The target was the mechanosensitive ion channel MscS C-terminal domain-containing protein.

Target sequence: MEKRRIHFTFGVVYGTSTKKLKKILGIVKDIFNEIELADIDRVHFKEFGDFSLNFEVAYYIGTGDYNKYMDVQQEINFALKEQFEKEGIEFAYPTQTIFVNK

Starting nanobody, numbered sequentially along the chain: EVQLLESGGGLVQPGGSLRLSCAASGRTDSIKGMGWFRQAPGKGREFVATIGWKLGITYYGDSVKGRFTISRDNSKNTAYLQMNSLRAEDTAVYYCAAALRPSIRWLGEGGYDYWGQGTQVTVSS

Computed backbone of the complex, before any changes:
Amino acid sequence: MEKRRIHFTFGVVYGTSTKKLKKILGIVKDIFNEIELADIDRVHFKEFGDFSLNFEVAYYIGTGDYNKYMDVQQEINFALKEQFEKEGIEFAYPTQTIFVNK
Amino acid sequence: EVQLLESGGGLVQPGGSLRLSCAASGRTDSIKGMGWFRQAPGKGREFVATIGWKLGITYYGDSVKGRFTISRDNSKNTAYLQMNSLRAEDTAVYYCAAALRPSIRWLGEGGYDYWGQGTQVTVSS
Repeated sequence: MEKRRIHFTFGVVYGTSTKKLKKILGIVKDIFNEIELADIDRVHFKEFGDFSLNFEVAYYIGTGDYNKYMDVQQEINFALKEQFEKEGIEFAYPTQTIFVNK
Repeated sequence: EVQLLESGGGLVQPGGSLRLSCAASGRTDSIKGMGWFRQAPGKGREFVATIGWKLGITYYGDSVKGRFTISRDNSKNTAYLQMNSLRAEDTAVYYCAAALRPSIRWLGEGGYDYWGQGTQVTVSS
């Protein structure tokens, strides 16, 4: 079985505290500790985006089957979504600041 | 240094339910996950279900999906297996297992470090 390296990113809102940013690293590692077929390589708070604080995740997967890879990524995504809801961490969405004089 | 004690086995009619418990004692702070396996007469051990200890992520064997539910209570260091809609082919000795390592190996026996003595489940038709 040949391992393949998978890379993905996600972002959280700028209002996310530094403490929660550090907690995200642990949440991702905890998820990979419980996900079948996936072995985490790294997770980092990578960059400040236009409207998001961006994280990068790399992991190895023990299958070459695209459908099984997508199933694993889906489980990771569901776990991430669920843990963010539990911890009060908000995924980013495009934002604008509008000033209205009245 | 982890001891596992299964309970809740017994005799049940087809379509019935049983709930198995697996209480862990000893150095339980190192447990990463707990699982259930079963061995029918004349067969090898078959993976049944596993649950991650911190987050509760679960996996099930194909033969039990939709009928069995694994859960855990971290405060009691106990894993549970709720077995519904039991069939004759579910008859087996059910073993609890504890893993001290990450989940990549939890669907096979090799991923588990400690094992219980087993509890008999008999589904008579």

All structures and binding outcomes described here were predicted by computation, and none was measured.

Trial 1 gave the binder asparagine in place of Trp53, tyrosine in place of Lys54 and asparagine in place of Ile104, and was strongly disfavored by the calculation. No reliable complex emerged. In the starting design, Lys54 in CDR2 had formed a salt bridge with target Asp30, Ile104 in CDR3 had rested on target Leu37, and Trp53 had grazed target Glu34. Losing the charge pair may have mattered, but the three swaps could not be judged separately.

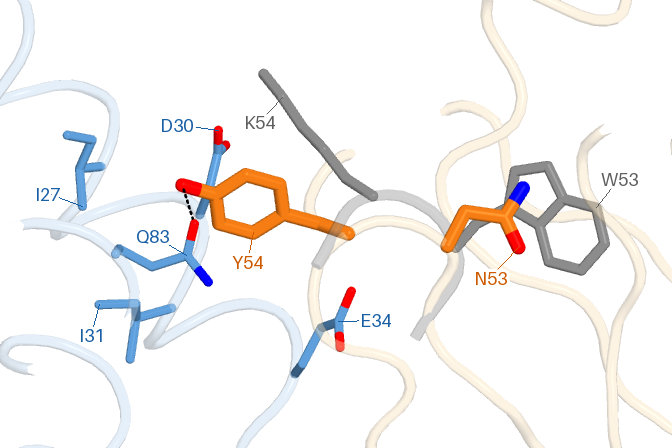
Tyrosine in place of Lys54 and asparagine in place of Trp53 near target Asp30 and Glu34, with old side chains gray, new ones orange and target residues blue. Only one of the repeated predictions is pictured each time, with dashes for its possible hydrogen bonds; the discussion ignores those that don't recur across predictions.

Trial 2, arginine in place of Ile104, was predicted to improve binding. The isoleucine's hydrophobic contact with target Leu37 gave way to packing and a salt bridge with target Asp39. Although the arginine also came near the like charge of target Lys3, pairing with the carboxylate apparently outweighed any repulsion. This design became the running best.

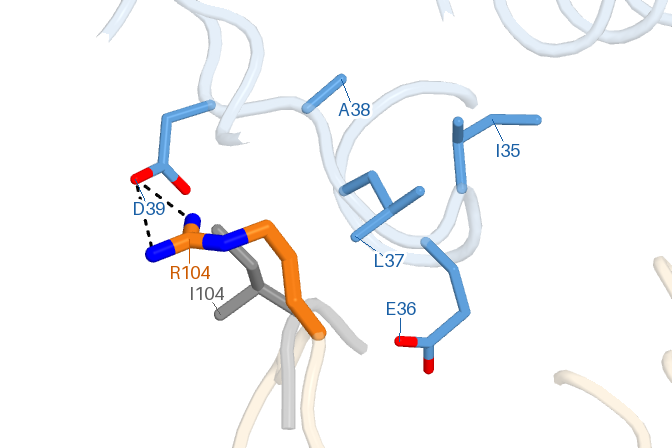
Arginine in place of Ile104, beside target Leu37 and Asp39.

Trial 3 combined phenylalanine in place of Leu55, tyrosine in place of Arg105 and aspartate in place of Leu107, with a strongly negative predicted effect. The binder could not be placed with confidence. Leu55 had nestled among target Asp30, Ile31, Glu34 and Gln83, where a ring may have been too bulky. The other swaps removed a positive charge and added a negative one beside target Glu36, another plausible cost.

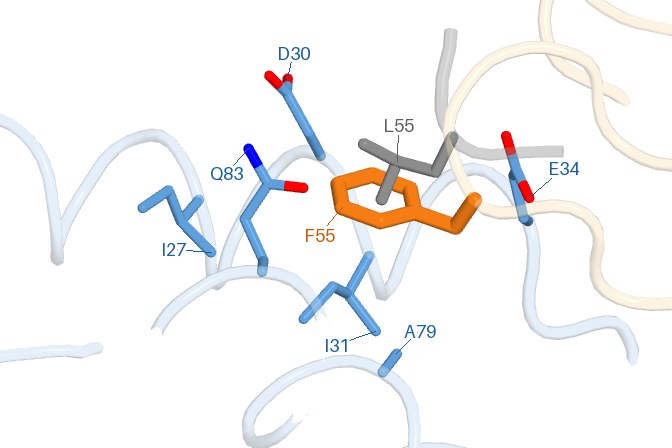
Phenylalanine in place of Leu55, near target Asp30, Ile31, Glu34 and Gln83.

In trial 4, serine in place of Gly52, leucine in place of Tyr59 and isoleucine in place of Ser103 were predicted to weaken binding greatly. There was no dependable pose to inspect. Tyr59 had hydrogen-bonded to target Glu75 and the backbone of target Glu36, which a leucine side chain cannot do. Gly52 and Ser103 had only brushed the target, though larger residues there might have lacked room.

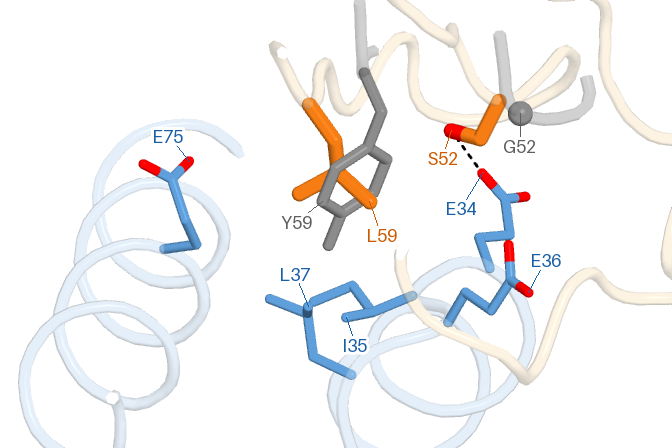
Leucine in place of Tyr59 and serine in place of Gly52, with target Glu34, Glu36 and Glu75.

Trial 5 tested phenylalanine in place of Gly52 alone, and the calculation disfavored it heavily. Again no trustworthy complex formed. Since the glycine had made only glancing contact with target Glu34, its value probably lay in its small size or in the backbone shapes it allowed CDR2 to take.

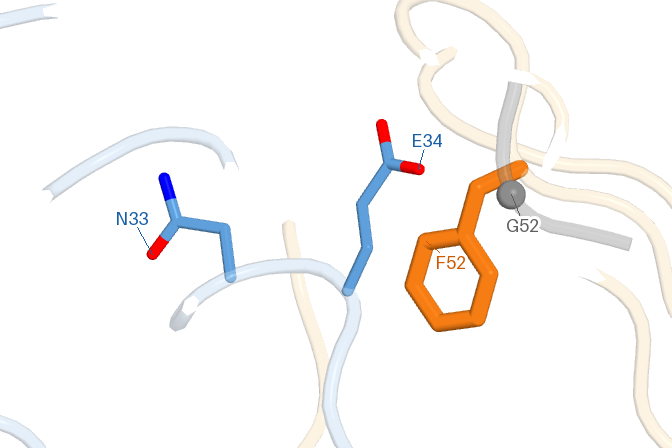
Phenylalanine in place of Gly52, near target Asn33 and Glu34.

Trial 6 brought isoleucine in place of Leu55, arginine in place of Trp106 and glutamine in place of Glu109, and was predicted to strengthen binding. Ile55 kept the leucine's contacts, and position 109 had no lasting contact before or after. Where Trp106 had leaned on target Glu34, the arginine hydrogen-bonded to that residue's backbone and added a salt bridge with target Glu36. A positive side chain on this acidic patch was the likeliest explanation, though it was not tested alone. All three swaps entered the running best.

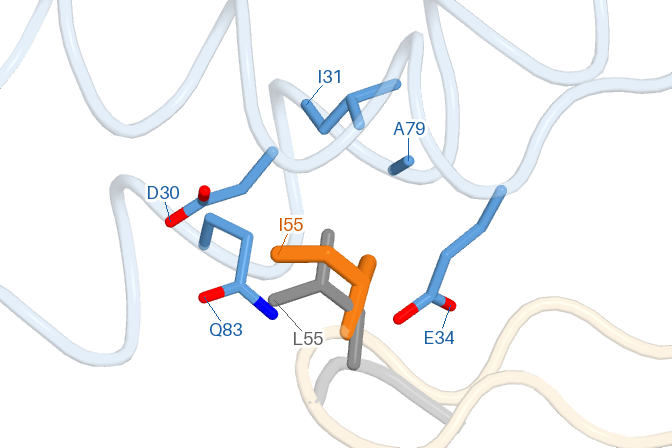
Isoleucine in place of Leu55, among target Asp30, Ile31, Glu34 and Gln83.

Trial 7 put arginine in place of Lys54, lysine in place of Ser103 and glutamate in place of Leu107, leaving predicted binding about the same. Arg54 preserved the salt bridge with target Asp30 and added a hydrogen bond to target Gln83. Lys103 only skimmed target Asn33, and Glu107 gave up the leucine's packing against target Glu36. Gains and losses may have cancelled, and the swaps were not kept.

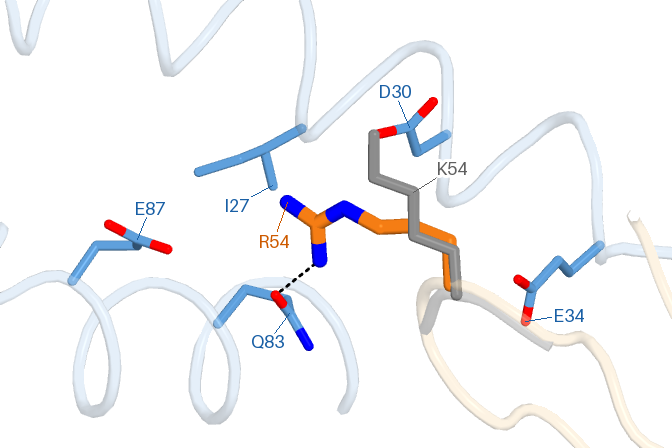
Arginine in place of Lys54, with target Asp30, Glu34 and Gln83.

For trial 8, with leucine in place of Ile55, isoleucine in place of Tyr59 and tyrosine in place of Ser103, the predicted effect was negative. Position 55 kept its partners. Ile59 still lay against target Glu36 but lacked the tyrosine's hydrogen bonds and its contact with target Glu75. Tyr103 settled onto target Phe32 and Asn33, while binder Pro102 lost its packing on Asn33 and binder Arg106 its salt bridge with Glu36. The new aromatic contact seemingly did not repay those losses.

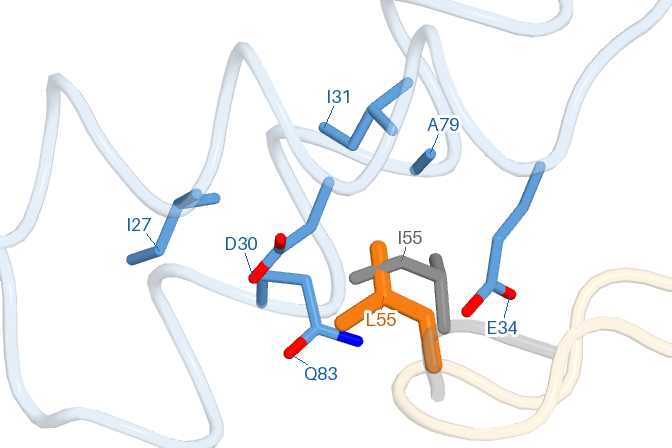
Leucine in place of Ile55, among target Asp30, Ile31, Glu34 and Gln83.

Trial 9 set tyrosine in place of Arg104, tryptophan in place of Arg106 and glutamate in place of Gln109, and was predicted to impair binding. Both rings found surfaces to rest on, Tyr104 at target Leu37 and Asp39 and Trp106 at target Glu34, while position 109 stayed out of steady contact. The salt bridges to target Asp39 and Glu36 disappeared, however, along with the hydrogen bonds of Arg106. This suggested that the acidic surface suited positive side chains better than aromatic ones.

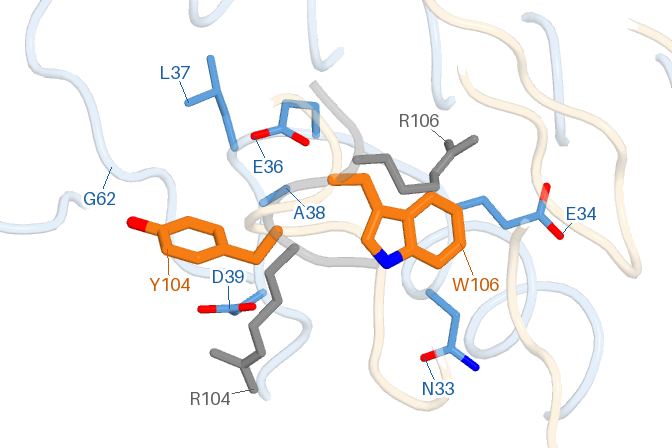
Tyrosine in place of Arg104 and tryptophan in place of Arg106, with target Glu34, Glu36, Leu37 and Asp39.

Trial 10 isolated arginine in place of Lys54, and the predicted effect was neutral. Either residue made the salt bridge with target Asp30 and a backbone hydrogen bond to target Glu34, so the two appeared interchangeable here. The running best kept its lysine.

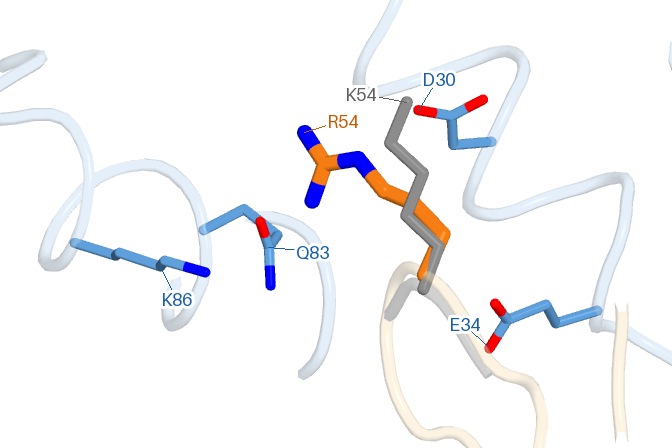
Arginine in place of Lys54, beside target Asp30 and Glu34.

Histidine in place of Trp53, in trial 11, was neither favored nor disfavored by the calculation. The hydrogen bond to target Glu34 persisted, presumably because it came from the binder's backbone and needed no particular side chain. The swap was not carried forward.

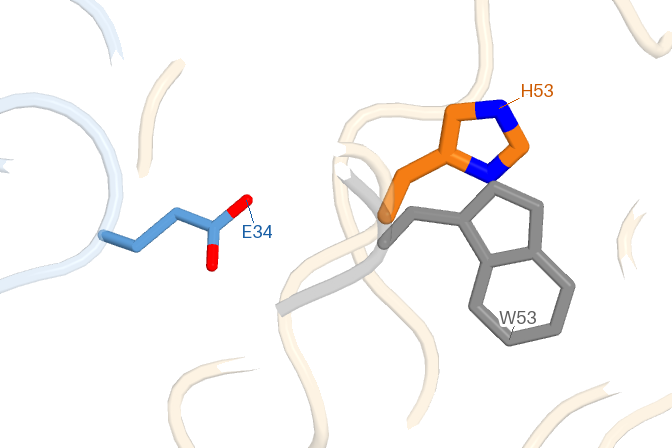
Histidine in place of Trp53, next to target Glu34.

Trial 12 introduced serine in place of Tyr59, valine in place of Pro102 and threonine in place of Ser103, which together were predicted to weaken binding. Val102 met target Asn33 as the proline had, and Thr103 shed only faint contacts. Ser59 lost the tyrosine's packing and hydrogen bonds at target Glu36 and Glu75. As in trial 8, removing that long, polar-tipped aromatic side chain was a probable cause.

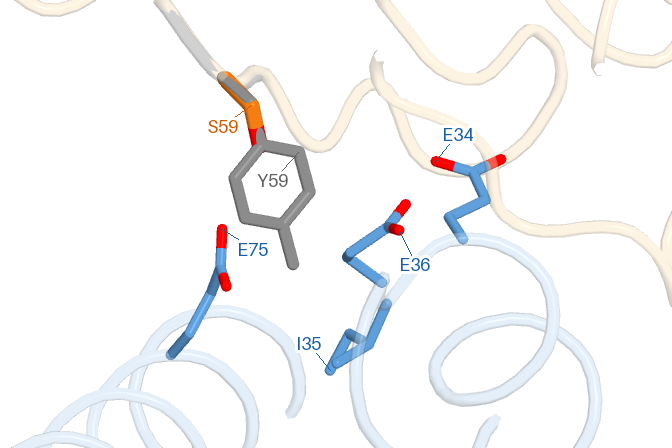
Serine in place of Tyr59, with target Ile35, Glu36 and Glu75.

Trial 13 joined arginine in place of Lys32, arginine in place of Lys54 and lysine in place of Ser103, and the calculation favored it. The contacts did not explain why. Arg32 in CDR1 lightly touched target Asn33 and Glu34, Arg54 repeated the lysine's interactions, and Lys103 remained at the fringe of target Asn33 and Glu36. Extra positive charge near an acidic surface may have helped, although Arg54 and Lys103 had brought no gain alongside Glu107 in trial 7. The running best took all three swaps.

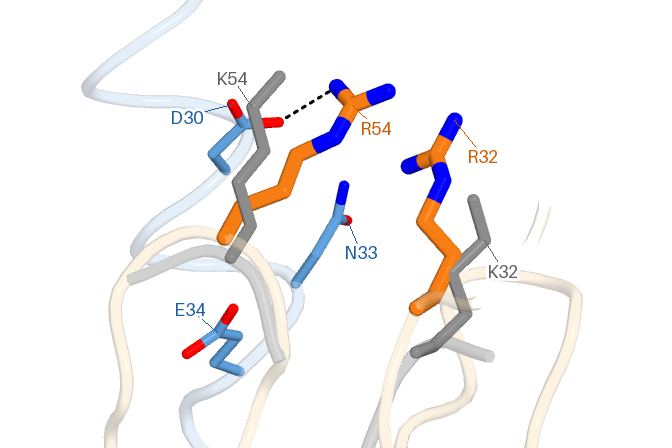
Arginine in place of both Lys54 and Lys32, near target Asp30, Asn33 and Glu34.

In trial 14, valine in place of Trp53, serine in place of Ala99 and tryptophan in place of Arg105 made little difference to predicted binding. Contacts at those positions were unchanged, including the backbone hydrogen bond from position 53 to target Glu34. Elsewhere, binder Ile57 reached target Glu75 and binder Lys103 engaged target Phe32 and Asn33, while binder Pro102 left Asn33 and binder Arg104 let go of target Asp39. These shifts may have balanced out, and the running best stood.

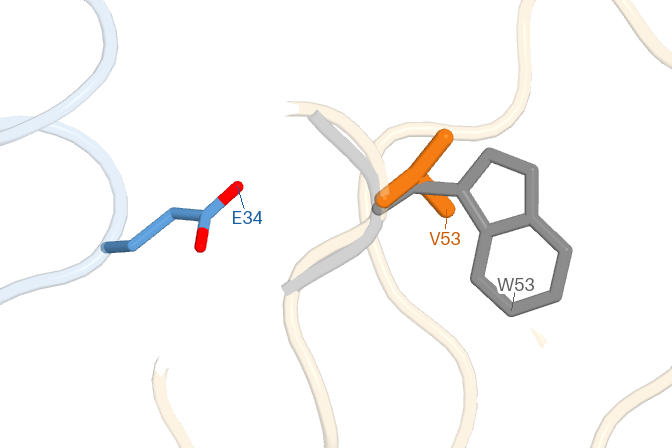
Valine in place of Trp53, next to target Glu34.

Trial 15, with alanine in place of Gly52, alanine in place of Ile55 and arginine in place of Gly56, was predicted to impair binding severely. No credible pose was found. All three positions had bordered target Glu34, with Ile55 and Gly56 holding it through backbone hydrogen bonds. Replacing the glycines may have distorted the loop, and Ala55 probably could not span the surface that isoleucine had covered at target Ile31 and Gln83.

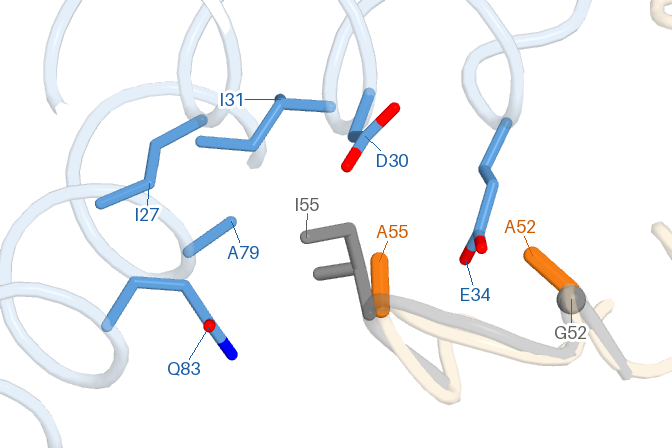
Alanine in place of both Ile55 and Gly52, overlaid on the earlier design's pose near target Ile31, Glu34 and Gln83.

Trial 16 used threonine in place of Gly52, serine in place of Arg54 and valine in place of Ile55, and the predicted effect was sharply negative. The complex could not be modelled reliably. Serine lacked the charge to pair with target Asp30, and valine offered less surface to target Ile31 and Gln83. Yet every variant replacing Gly52 had fared this way, so the threonine alone might have been enough.

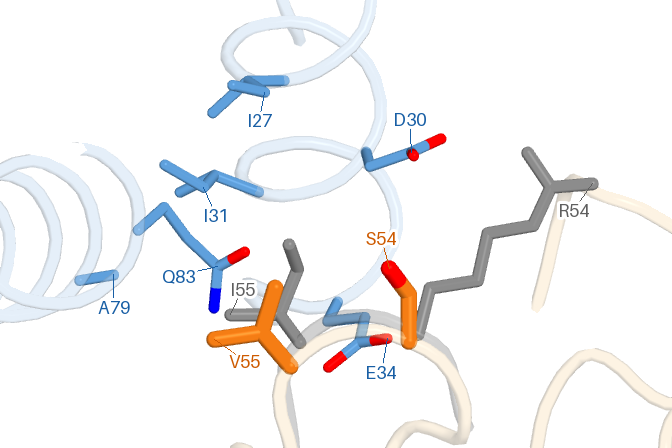
Valine in place of Ile55 and serine in place of Arg54, overlaid on the earlier design's pose near target Asp30, Ile31 and Gln83.

The best design overall came from trial 13. It had a confidently modelled interface and was predicted to bind far better than the start. It carried arginine in place of each of Lys32, Lys54, Ile104 and Trp106, isoleucine in place of Leu55, lysine in place of Ser103 and glutamine in place of Glu109.

Final sequence: EVQLLESGGGLVQPGGSLRLSCAASGRTDSIRGMGWFRQAPGKGREFVATIGWRIGITYYGDSVKGRFTISRDNSKNTAYLQMNSLRAEDTAVYYCAAALRPKRRRLGQGGYDYWGQGTQVTVSS

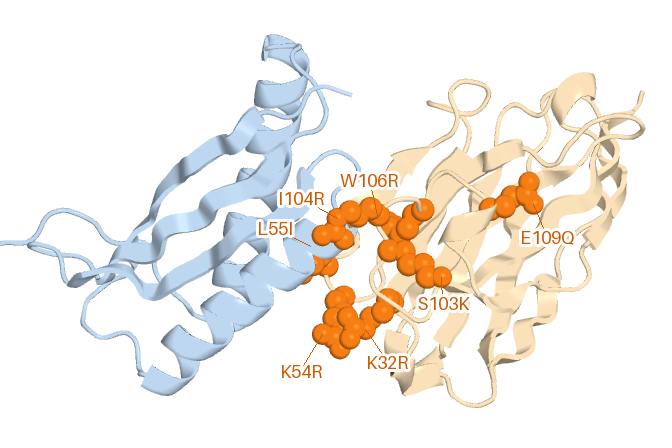
The whole final complex, with the target pale blue, the binder pale orange and side chains that differ from the start as orange spheres.

The predictions favored a binder whose CDR2 backbone, from positions 53 to 57, held target Glu34 with hydrogen bonds. Around that anchor they favored glycine at 52, lysine or arginine at 54 for target Asp30, isoleucine or leucine at 55 against target Ile31 and Gln83, and tyrosine at 59 along target Glu36. Position 53 tolerated histidine and valine. In CDR3, they favored arginine at 104 facing target Asp39, the only gain traced to a single swap, and probably arginine at 106 beside target Glu34 and Glu36. Binder Pro102 and Leu107 supplied packing on target Asn33 and Glu36, respectively. The clearest thing to avoid was bulk at position 52. Combined swaps also argued, less directly, against removing Tyr59, departing far from a leucine-sized side chain at 55, or stripping positive charge from the loops facing this acidic surface.